The binder covers a largely helical surface of MntR, a transcriptional regulator from an unclassified Zixibacteria organism. Aromatic and aliphatic side chains lie among charged ones on this surface, and the 63-residue minibinder meets it with its second and third helices and adjoining loops.

Target sequence: MNKTGRINHKPILKIGQLSESLEDYLEIIFELAQKQGAARVRDIAKAKKVQMPSVTSALKRLEKESLITYEAREFARLTSQGENLARSLLKRHYFLKSFLVDILKVDPKTAAKDACSMEHALSQKTMSRFYDFSEFLGAGKNGIRDILKSYHDRQHKND

Starting binder: SRIERYERMLASDDPLERLLGVMYLFFYDPDTGGPSDDASSLSPAEFARALRAVRAYRARVAR

Here is the predicted structure of the unmutated complex.
Amino acid sequence: MNKTGRINHKPILKIGQLSESLEDYLEIIFELAQKQGAARVRDIAKAKKVQMPSVTSALKRLEKESLITYEAREFARLTSQGENLARSLLKRHYFLKSFLVDILKVDPKTAAKDACSMEHALSQKTMSRFYDFSEFLGAGKNGIRDILKSYHDRQHKND
Amino acid sequence: SRIERYERMLASDDPLERLLGVMYLFFYDPDTGGPSDDASSLSPAEFARALRAVRAYRARVAR
């Protein structure tokens, strides 16, 4: 019995508490809403490459979780909670892709696909260690850069 | 500004500097001088600028 009685459960607003598919919808809605403040159902369907009934079903689920408002059966707008979650996913995406490409030398196409999957799957604890480790490496002296260059040269020979 | 400095890090020939530039554009807390996981730390305009800069960098490395 390790519960302290402070906060027993987190809200559903964290990455990984929704399905990967619903999180992808939030990112798409964020991207589309940047231009006009809202995302149109048909534009979401085009971006996700699915039929409009699938989009409508996903939007109803996101609205039930208070991550969007679904207006006039045509538009999705992010709530503050939905925007925060979408921003967090986008931050993870670009950091992970950059790590895969620049540090591990994964090809950009594979890195984009893998970053998309990893952003939904990794716990916040693991992401925090990625950030901390990256900062640790960046504070290192030329020895760290020499080791990294040696690894990159190895990858060039294997290609 | 700090944002301009982080944007310049994306142009570095040092891959660790480039990675830190991506991280700092999204996570840096100017009040503490360190990374922050607070998604609300950037204004909408600041977040849009950071995203544009990182996407431009990503387009360069995809070639």

All structures and binding changes described here are computed predictions rather than measurements. Each candidate is compared with its parent, the best design up to that point.

## Candidate 1: positions 37 and 47

With p.Asp37His and p.Phe47Asp, the design ranks worse. In helix 3, Phe47 rests against the target's Phe30, Arg87, Leu90 and Lys91; aspartate keeps only a salt bridge to Lys91. In the loop, His37 reaches the target's Tyr131 and Asp132. The new polar contacts probably cannot repay the loss of the ring, though either mutation could contribute.

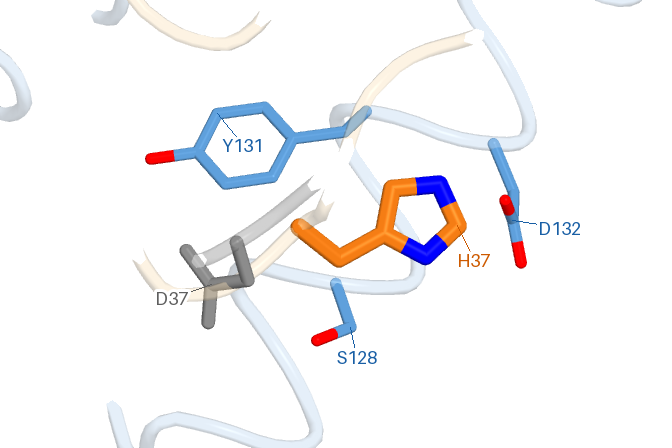
The p.Asp37His site near the target's Ser128, Tyr131 and Asp132, with the old binder laid onto the new pose (old side chain gray, new orange, target residues blue). Each close-up shows one of several predicted models, with close polar atoms joined by dashes; the text goes by what most predictions agree on, which may be fewer bonds.

## Candidate 2: positions 42 and 57

The pair p.Leu42Met and p.Tyr57Pro leaves the ranking about level. Loop residue 42 hydrogen-bonds to the target's Arg87 through its backbone, which methionine does equally well. Proline removes the hydrogen bond from Tyr57 in helix 3 to the target's Asp102, suggesting that this bond is dispensable. The parent stays.

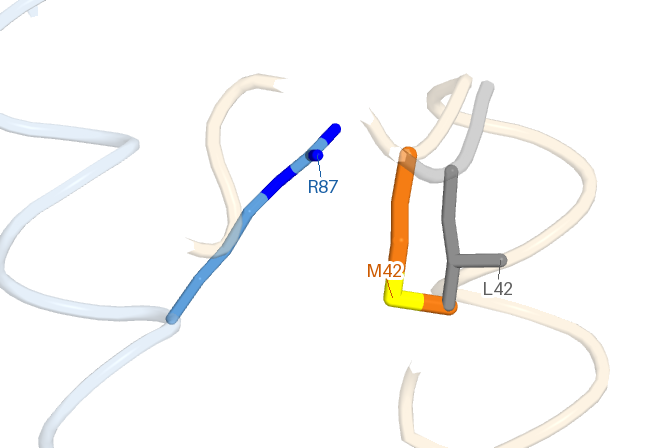
The p.Leu42Met site beside the target's Arg87.

## Candidate 3: positions 16 and 47

The calculation disfavors p.Leu16Ala with p.Phe47Met. Leu16, in helix 2, spans the target's Leu137, Gly138, Arg145 and Leu148, whereas alanine reaches only Leu137. Met47 keeps most of the phenylalanine's neighbors but misses the target's Leu90. Both mutations remove nonpolar surface, a plausible shared cause.

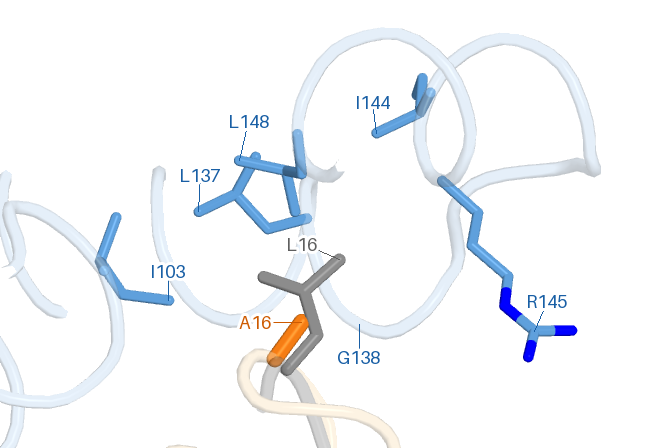
The p.Leu16Ala site near the target's Leu137, Gly138, Arg145 and Leu148.

## Candidate 4: positions 19 and 61

Combining p.Leu19Ile and p.Val61Phe makes little difference, and neither is kept. From helix 2, Leu19 nestles among the target's Phe95, Ser98, Phe99, Ile103 and Ser134. Isoleucine loses Phe95 and Ser134 but offers the same hydrophobic volume, which may explain the tolerance. Phe61, near the end of helix 3, finds no lasting partner.

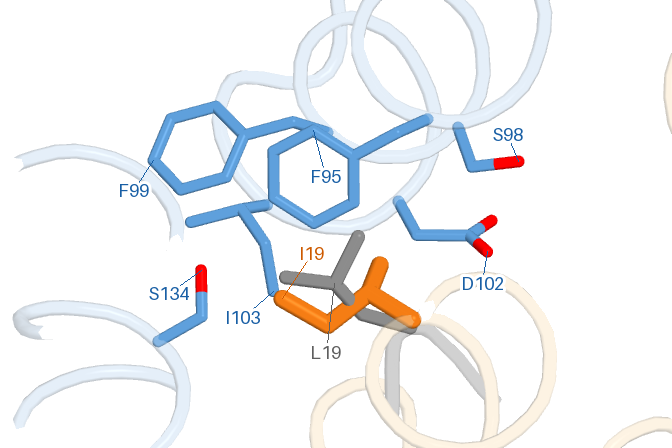
The p.Leu19Ile site among the target's Phe95, Ser98, Phe99, Ile103 and Ser134.

## Candidate 5: positions 17 and 47

The design carrying p.Glu17Asp and p.Phe47Tyr ranks worse. Asp17, in helix 2, turns a glancing contact with the target's Arg145 into a salt bridge. Tyr47 hydrogen-bonds to the backbone of the target's Arg87 but loses Leu90 and Lys91. Accommodating the hydroxyl may draw the ring away from its nonpolar seat.

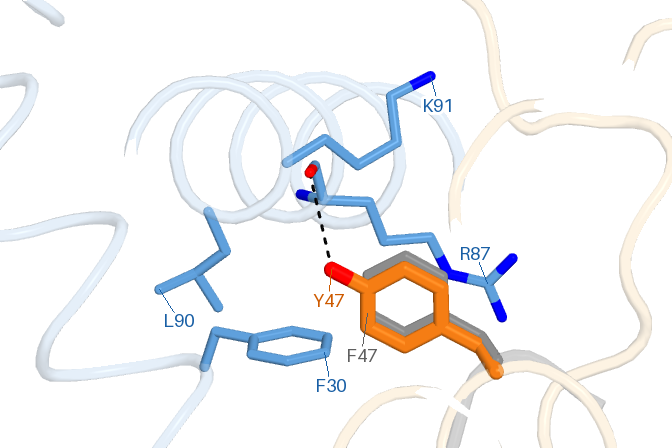
The p.Phe47Tyr site with the target's Phe30, Arg87, Leu90 and Lys91.

## Candidate 6: positions 23 and 44

Together, p.Met23Leu and p.Pro44Ala rank better, giving a new parent. Leu23, in helix 2, keeps methionine's contacts with the target's Phe95 and Tyr131 and lets go of Glu135. A less flexible hydrophobic side chain may suit those rings. Residue 44, in helix 3, only grazes the target's Arg87 before and after, but the credit cannot be divided.

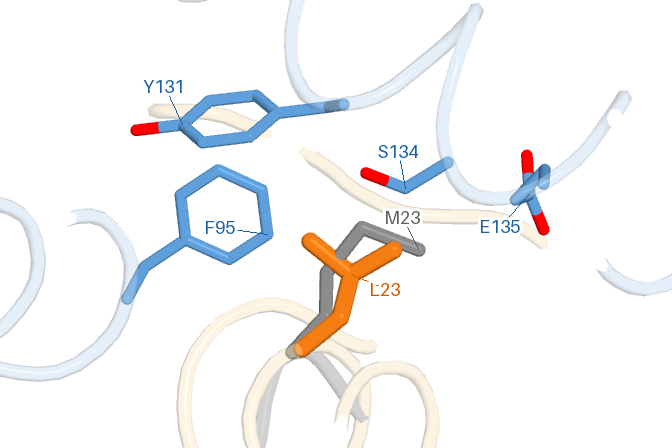
The p.Met23Leu site near the target's Phe95, Tyr131, Ser134 and Glu135.

## Candidate 7: positions 27 and 47

Introducing p.Phe27Val and p.Phe47Tyr makes the design rank far worse. Phe27, in helix 2, lies against the target's Lys91 and Tyr131; valine reaches only Tyr131. Tyr47 also loses Lys91. Lysine's long hydrocarbon stem is a good packing surface, and withdrawing both rings from it may account for the drop.

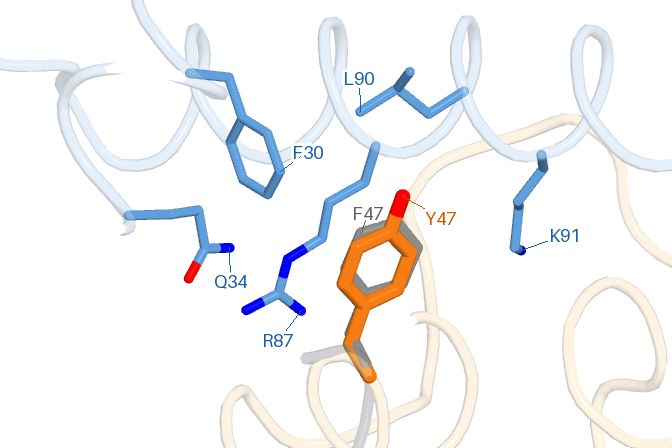
The p.Phe47Tyr site near the target's Phe30, Gln34, Arg87, Leu90 and Lys91.

## Candidate 8: positions 23 and 54

The mutations p.Leu23Thr and p.Val54Ile are disfavored. Thr23 gives up the target's Phe95 and Tyr131 for a hydrogen bond to Ser134, while residue 54 in helix 3 touches the target's Tyr94 as before. The likelier cause is the small polar side chain leaving aromatic surface uncovered.

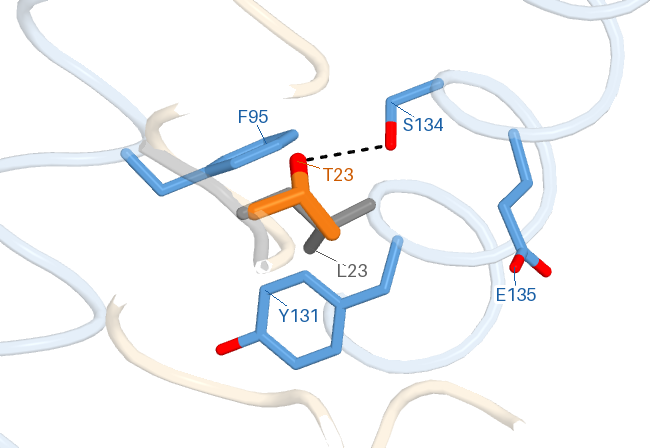
The p.Leu23Thr site with the target's Phe95, Tyr131, Ser134 and Glu135.

## Candidate 9: positions 19 and 20

With p.Leu19Lys and p.Leu20Met, the candidate ranks far worse. Lys19 abandons the hydrophobic pocket, lying instead by the target's Asp102, hydrogen-bonding to His152 and approaching the like-charged Lys105. Met20 trades the target's Glu135 for Leu137, and the binder's Pro15 loses its contacts. The cost of burying a charge probably drives this rearrangement.

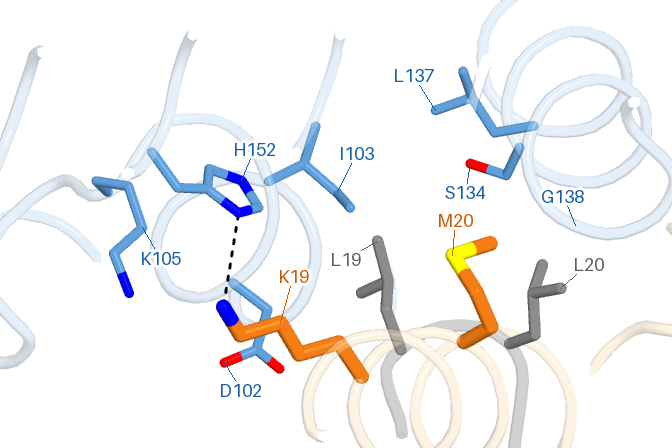
The p.Leu19Lys and p.Leu20Met sites near the target's Asp102, Lys105, Leu137 and His152, with the old binder laid onto the new pose.

## Candidate 10: positions 18 and 19

The calculation strongly disfavors p.Arg18Tyr with p.Leu19Lys. The prediction cannot place this binder reliably, so its new contacts are unknown. Tyrosine cannot reproduce the salt bridge from Arg18 in helix 2 to the target's Asp102, and lysine again replaces the pocket-filling leucine, a suspect shared with the previous candidate.

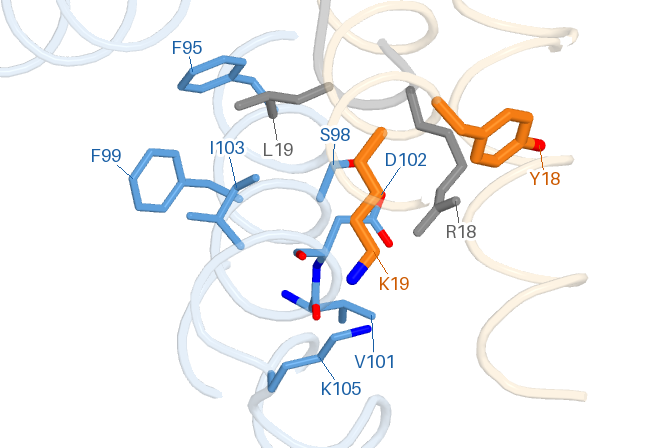
The p.Arg18Tyr and p.Leu19Lys sites near the target's Phe95, Phe99, Asp102 and Ile103, with the variant laid onto the parent's pose.

## Candidate 11: positions 18 and 44

Pairing p.Arg18Lys with p.Ala44Glu gives a design that ranks worse. Lysine keeps the positive charge but only brushes the target's Asp102, perhaps lacking arginine's reach and broad hydrogen-bonding tip. Glu44 comes close to the target's Glu83. The lost attraction and the added repulsion could both matter.

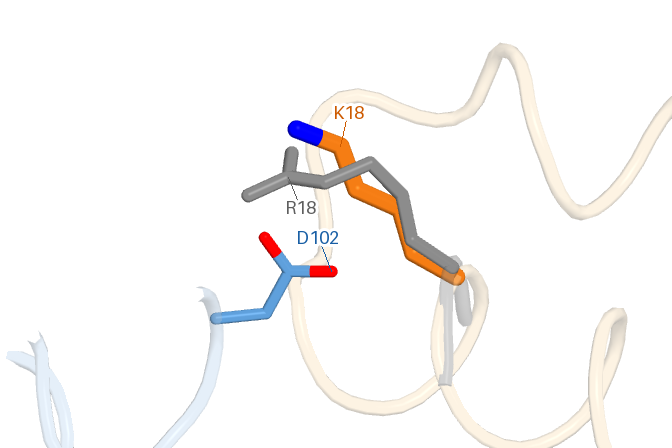
The p.Arg18Lys site beside the target's Asp102.

## Candidate 12: positions 19 and 26

The combination of p.Leu19Val and p.Phe26Tyr ranks far worse. Val19 keeps all of leucine's partners except the target's Ser134. Tyr26, in helix 2, still lies against the target's Lys91 and Tyr94 and adds a backbone hydrogen bond to Lys91. These contacts do not explain so large a fall; an underfilled pocket or an awkward hydroxyl might.

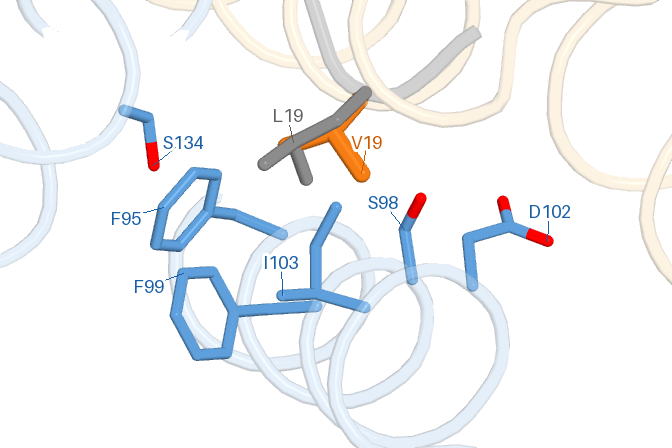
The p.Leu19Val site among the target's Phe95, Ser98, Phe99, Ile103 and Ser134.

## Candidate 13: positions 18 and 27

With p.Arg18Ile and p.Phe27Leu, the design is disfavored. Ile18 cannot form the salt bridge and merely skims the target's Ser98 and Asp102. Leu27 retains the target's Lys91 and Tyr131, though with less surface than a ring. The missing charge pair is the more visible loss.

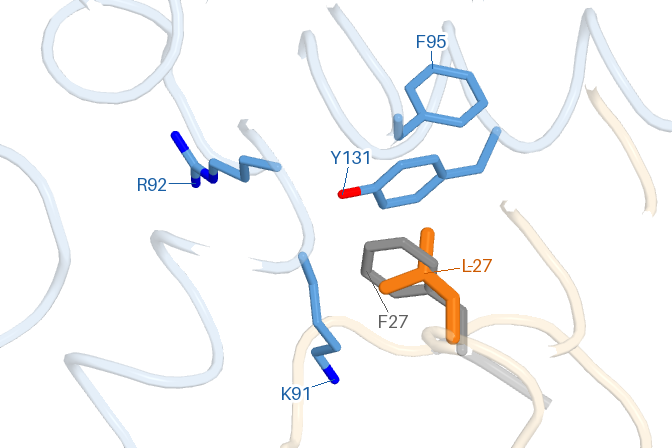
The p.Phe27Leu site near the target's Lys91, Arg92, Phe95 and Tyr131.

## Candidate 14: positions 27 and 58

The candidate with p.Phe27Gln and p.Arg58Tyr ranks worse. Gln27 keeps the target's Lys91 but loses Tyr131. In helix 3, Tyr58 replaces this parent's salt bridge to the target's Asp102 with hydrogen bonds to Ser98 and Asp102, and leans on Lys97 and Val101. Losing the ring at 27 may outweigh those additions.

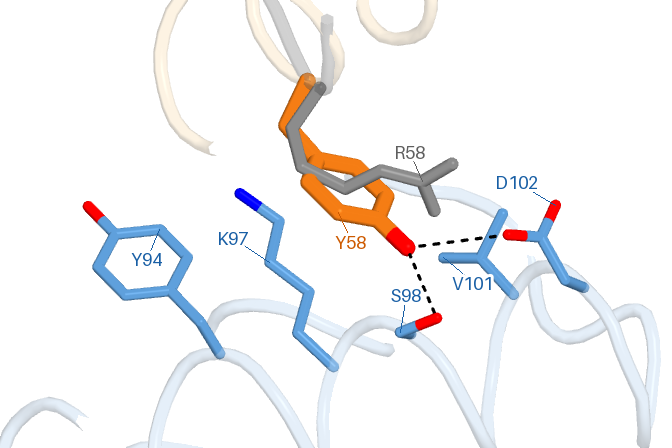
The p.Arg58Tyr site with the target's Tyr94, Lys97, Ser98, Val101 and Asp102.

## Candidate 15: positions 35 and 61

The calculation favors p.Pro35Phe with p.Val61Leu, and both are carried forward. Loop residue 35 touches the target's Tyr131 and Glu135 before and after, but phenylalanine may cover them more fully. The binder's Phe26 and Asp38 also gain backbone hydrogen bonds to the target's Lys91. Leu61 makes no persistent contact, which points toward position 35 without isolating it.

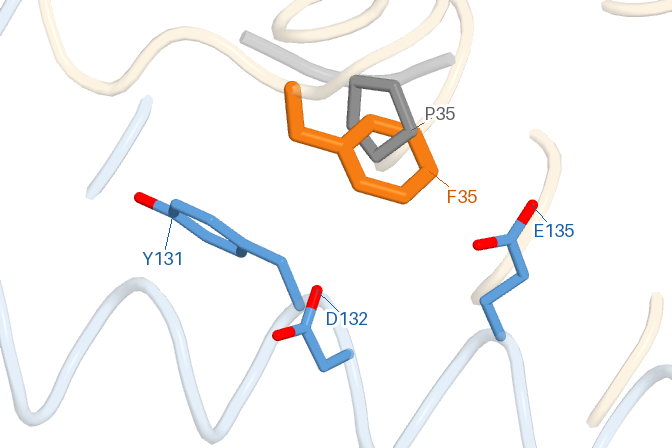
The p.Pro35Phe site near the target's Tyr131, Asp132 and Glu135.

## Candidate 16: positions 51 and 55

Together, p.Leu51Pro and p.Arg55Val rank far worse. In the parent, both helix 3 residues press on the target's Tyr94, and Arg55 also hydrogen-bonds to it and forms a salt bridge with Glu31. All of this disappears, as does the contact from the binder's Val54. Proline, lacking a backbone amide hydrogen, may distort the helix too.

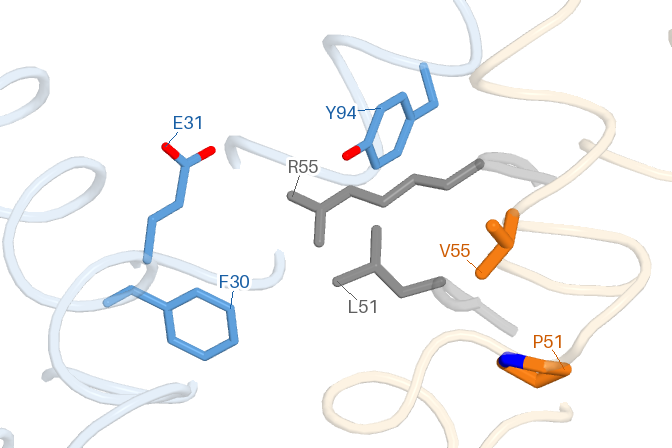
The p.Leu51Pro and p.Arg55Val sites with the target's Phe30, Glu31 and Tyr94.

## Candidate 17: positions 42 and 47

The pair p.Leu42Pro and p.Phe47Trp is disfavored. Pro42 loses a faint contact with the target's Arg87 and may constrain the loop. Trp47 keeps the target's Arg87 and Lys91 but misses Phe30, suggesting that a larger ring fits this site less closely.

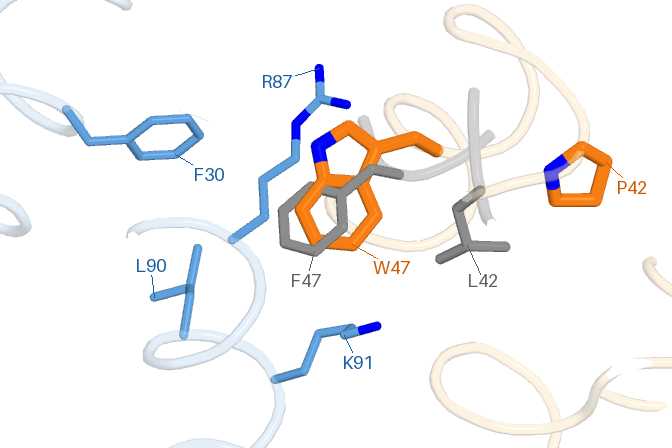
The p.Leu42Pro and p.Phe47Trp sites near the target's Phe30, Arg87, Leu90 and Lys91.

## Candidate 18: positions 41 and 58

With p.Ser41Asn and p.Arg58Gln, the design ranks better and becomes the parent. Asn41 hydrogen-bonds from the loop to the target's Lys91, where serine has no regular partner. In the outgoing parent, Arg58 sits near the target's like-charged Lys97. Neutral glutamine removes that repulsion, rests against Tyr94 and Lys97, and hydrogen-bonds to Ser98 and the Tyr94 backbone. The binder's Leu61 now reaches the target's Val101 and Asp102. Either mutation could supply the gain.

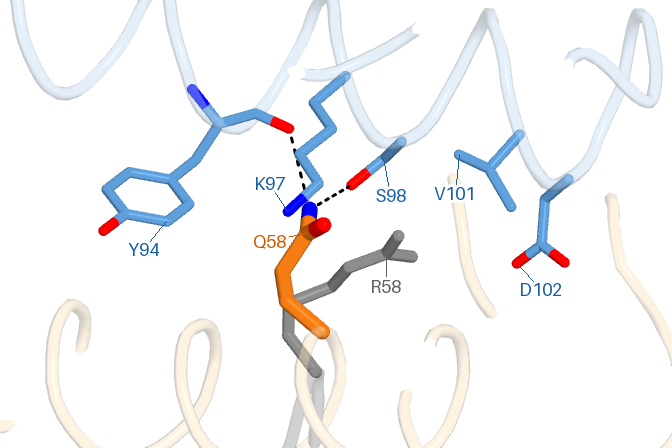
The p.Arg58Gln site with the target's Tyr94, Lys97, Ser98, Val101 and Asp102.

## The resulting design

Candidate 18 is the best overall. It carries p.Met23Leu, p.Pro35Phe, p.Ser41Asn, p.Pro44Ala, p.Arg58Gln and p.Val61Leu, ranks far better than the starting binder, and has a confidently predicted interface.

Final binder: SRIERYERMLASDDPLERLLGVLYLFFYDPDTGGFSDDASNLSAAEFARALRAVRAYQARLAR

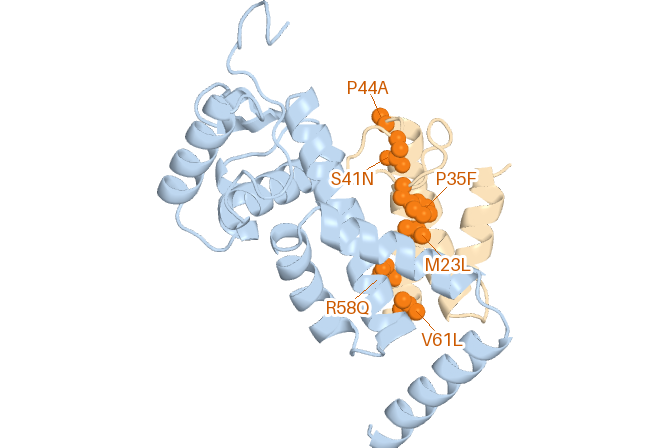
The whole final complex, with the target pale blue, the binder pale orange and side chains that differ from the start as orange spheres.

## What this target wants

Because the mutations come in pairs, preferences at single positions are inferences. The predictions favor a well-filled hydrophobic face on helix 2: Leu16 against the target's Leu137 and Leu148, leucine or isoleucine at 19 by Phe99 and Ile103, and Leu23 against Phe95 and Tyr131. They also favor phenylalanines at binder positions 26, 27 and 47 around the target's Lys91; every candidate replacing one ranks worse. Leu51 and Arg55 appear to secure helix 3 at the target's Tyr94 and Glu31, while Arg18 pairs with Asp102.

Toward the edges, the predictions favor designs with Phe35 over the target's Tyr131, and neutral amides at 41 and 58 that hydrogen-bond to Lys91 and Ser98. They disfavor designs with a charge at 19, small side chains at 16 or 23, proline at 51 or an acid at 44. Above all, they argue against giving up hydrophobic packing for a new hydrogen bond or salt bridge.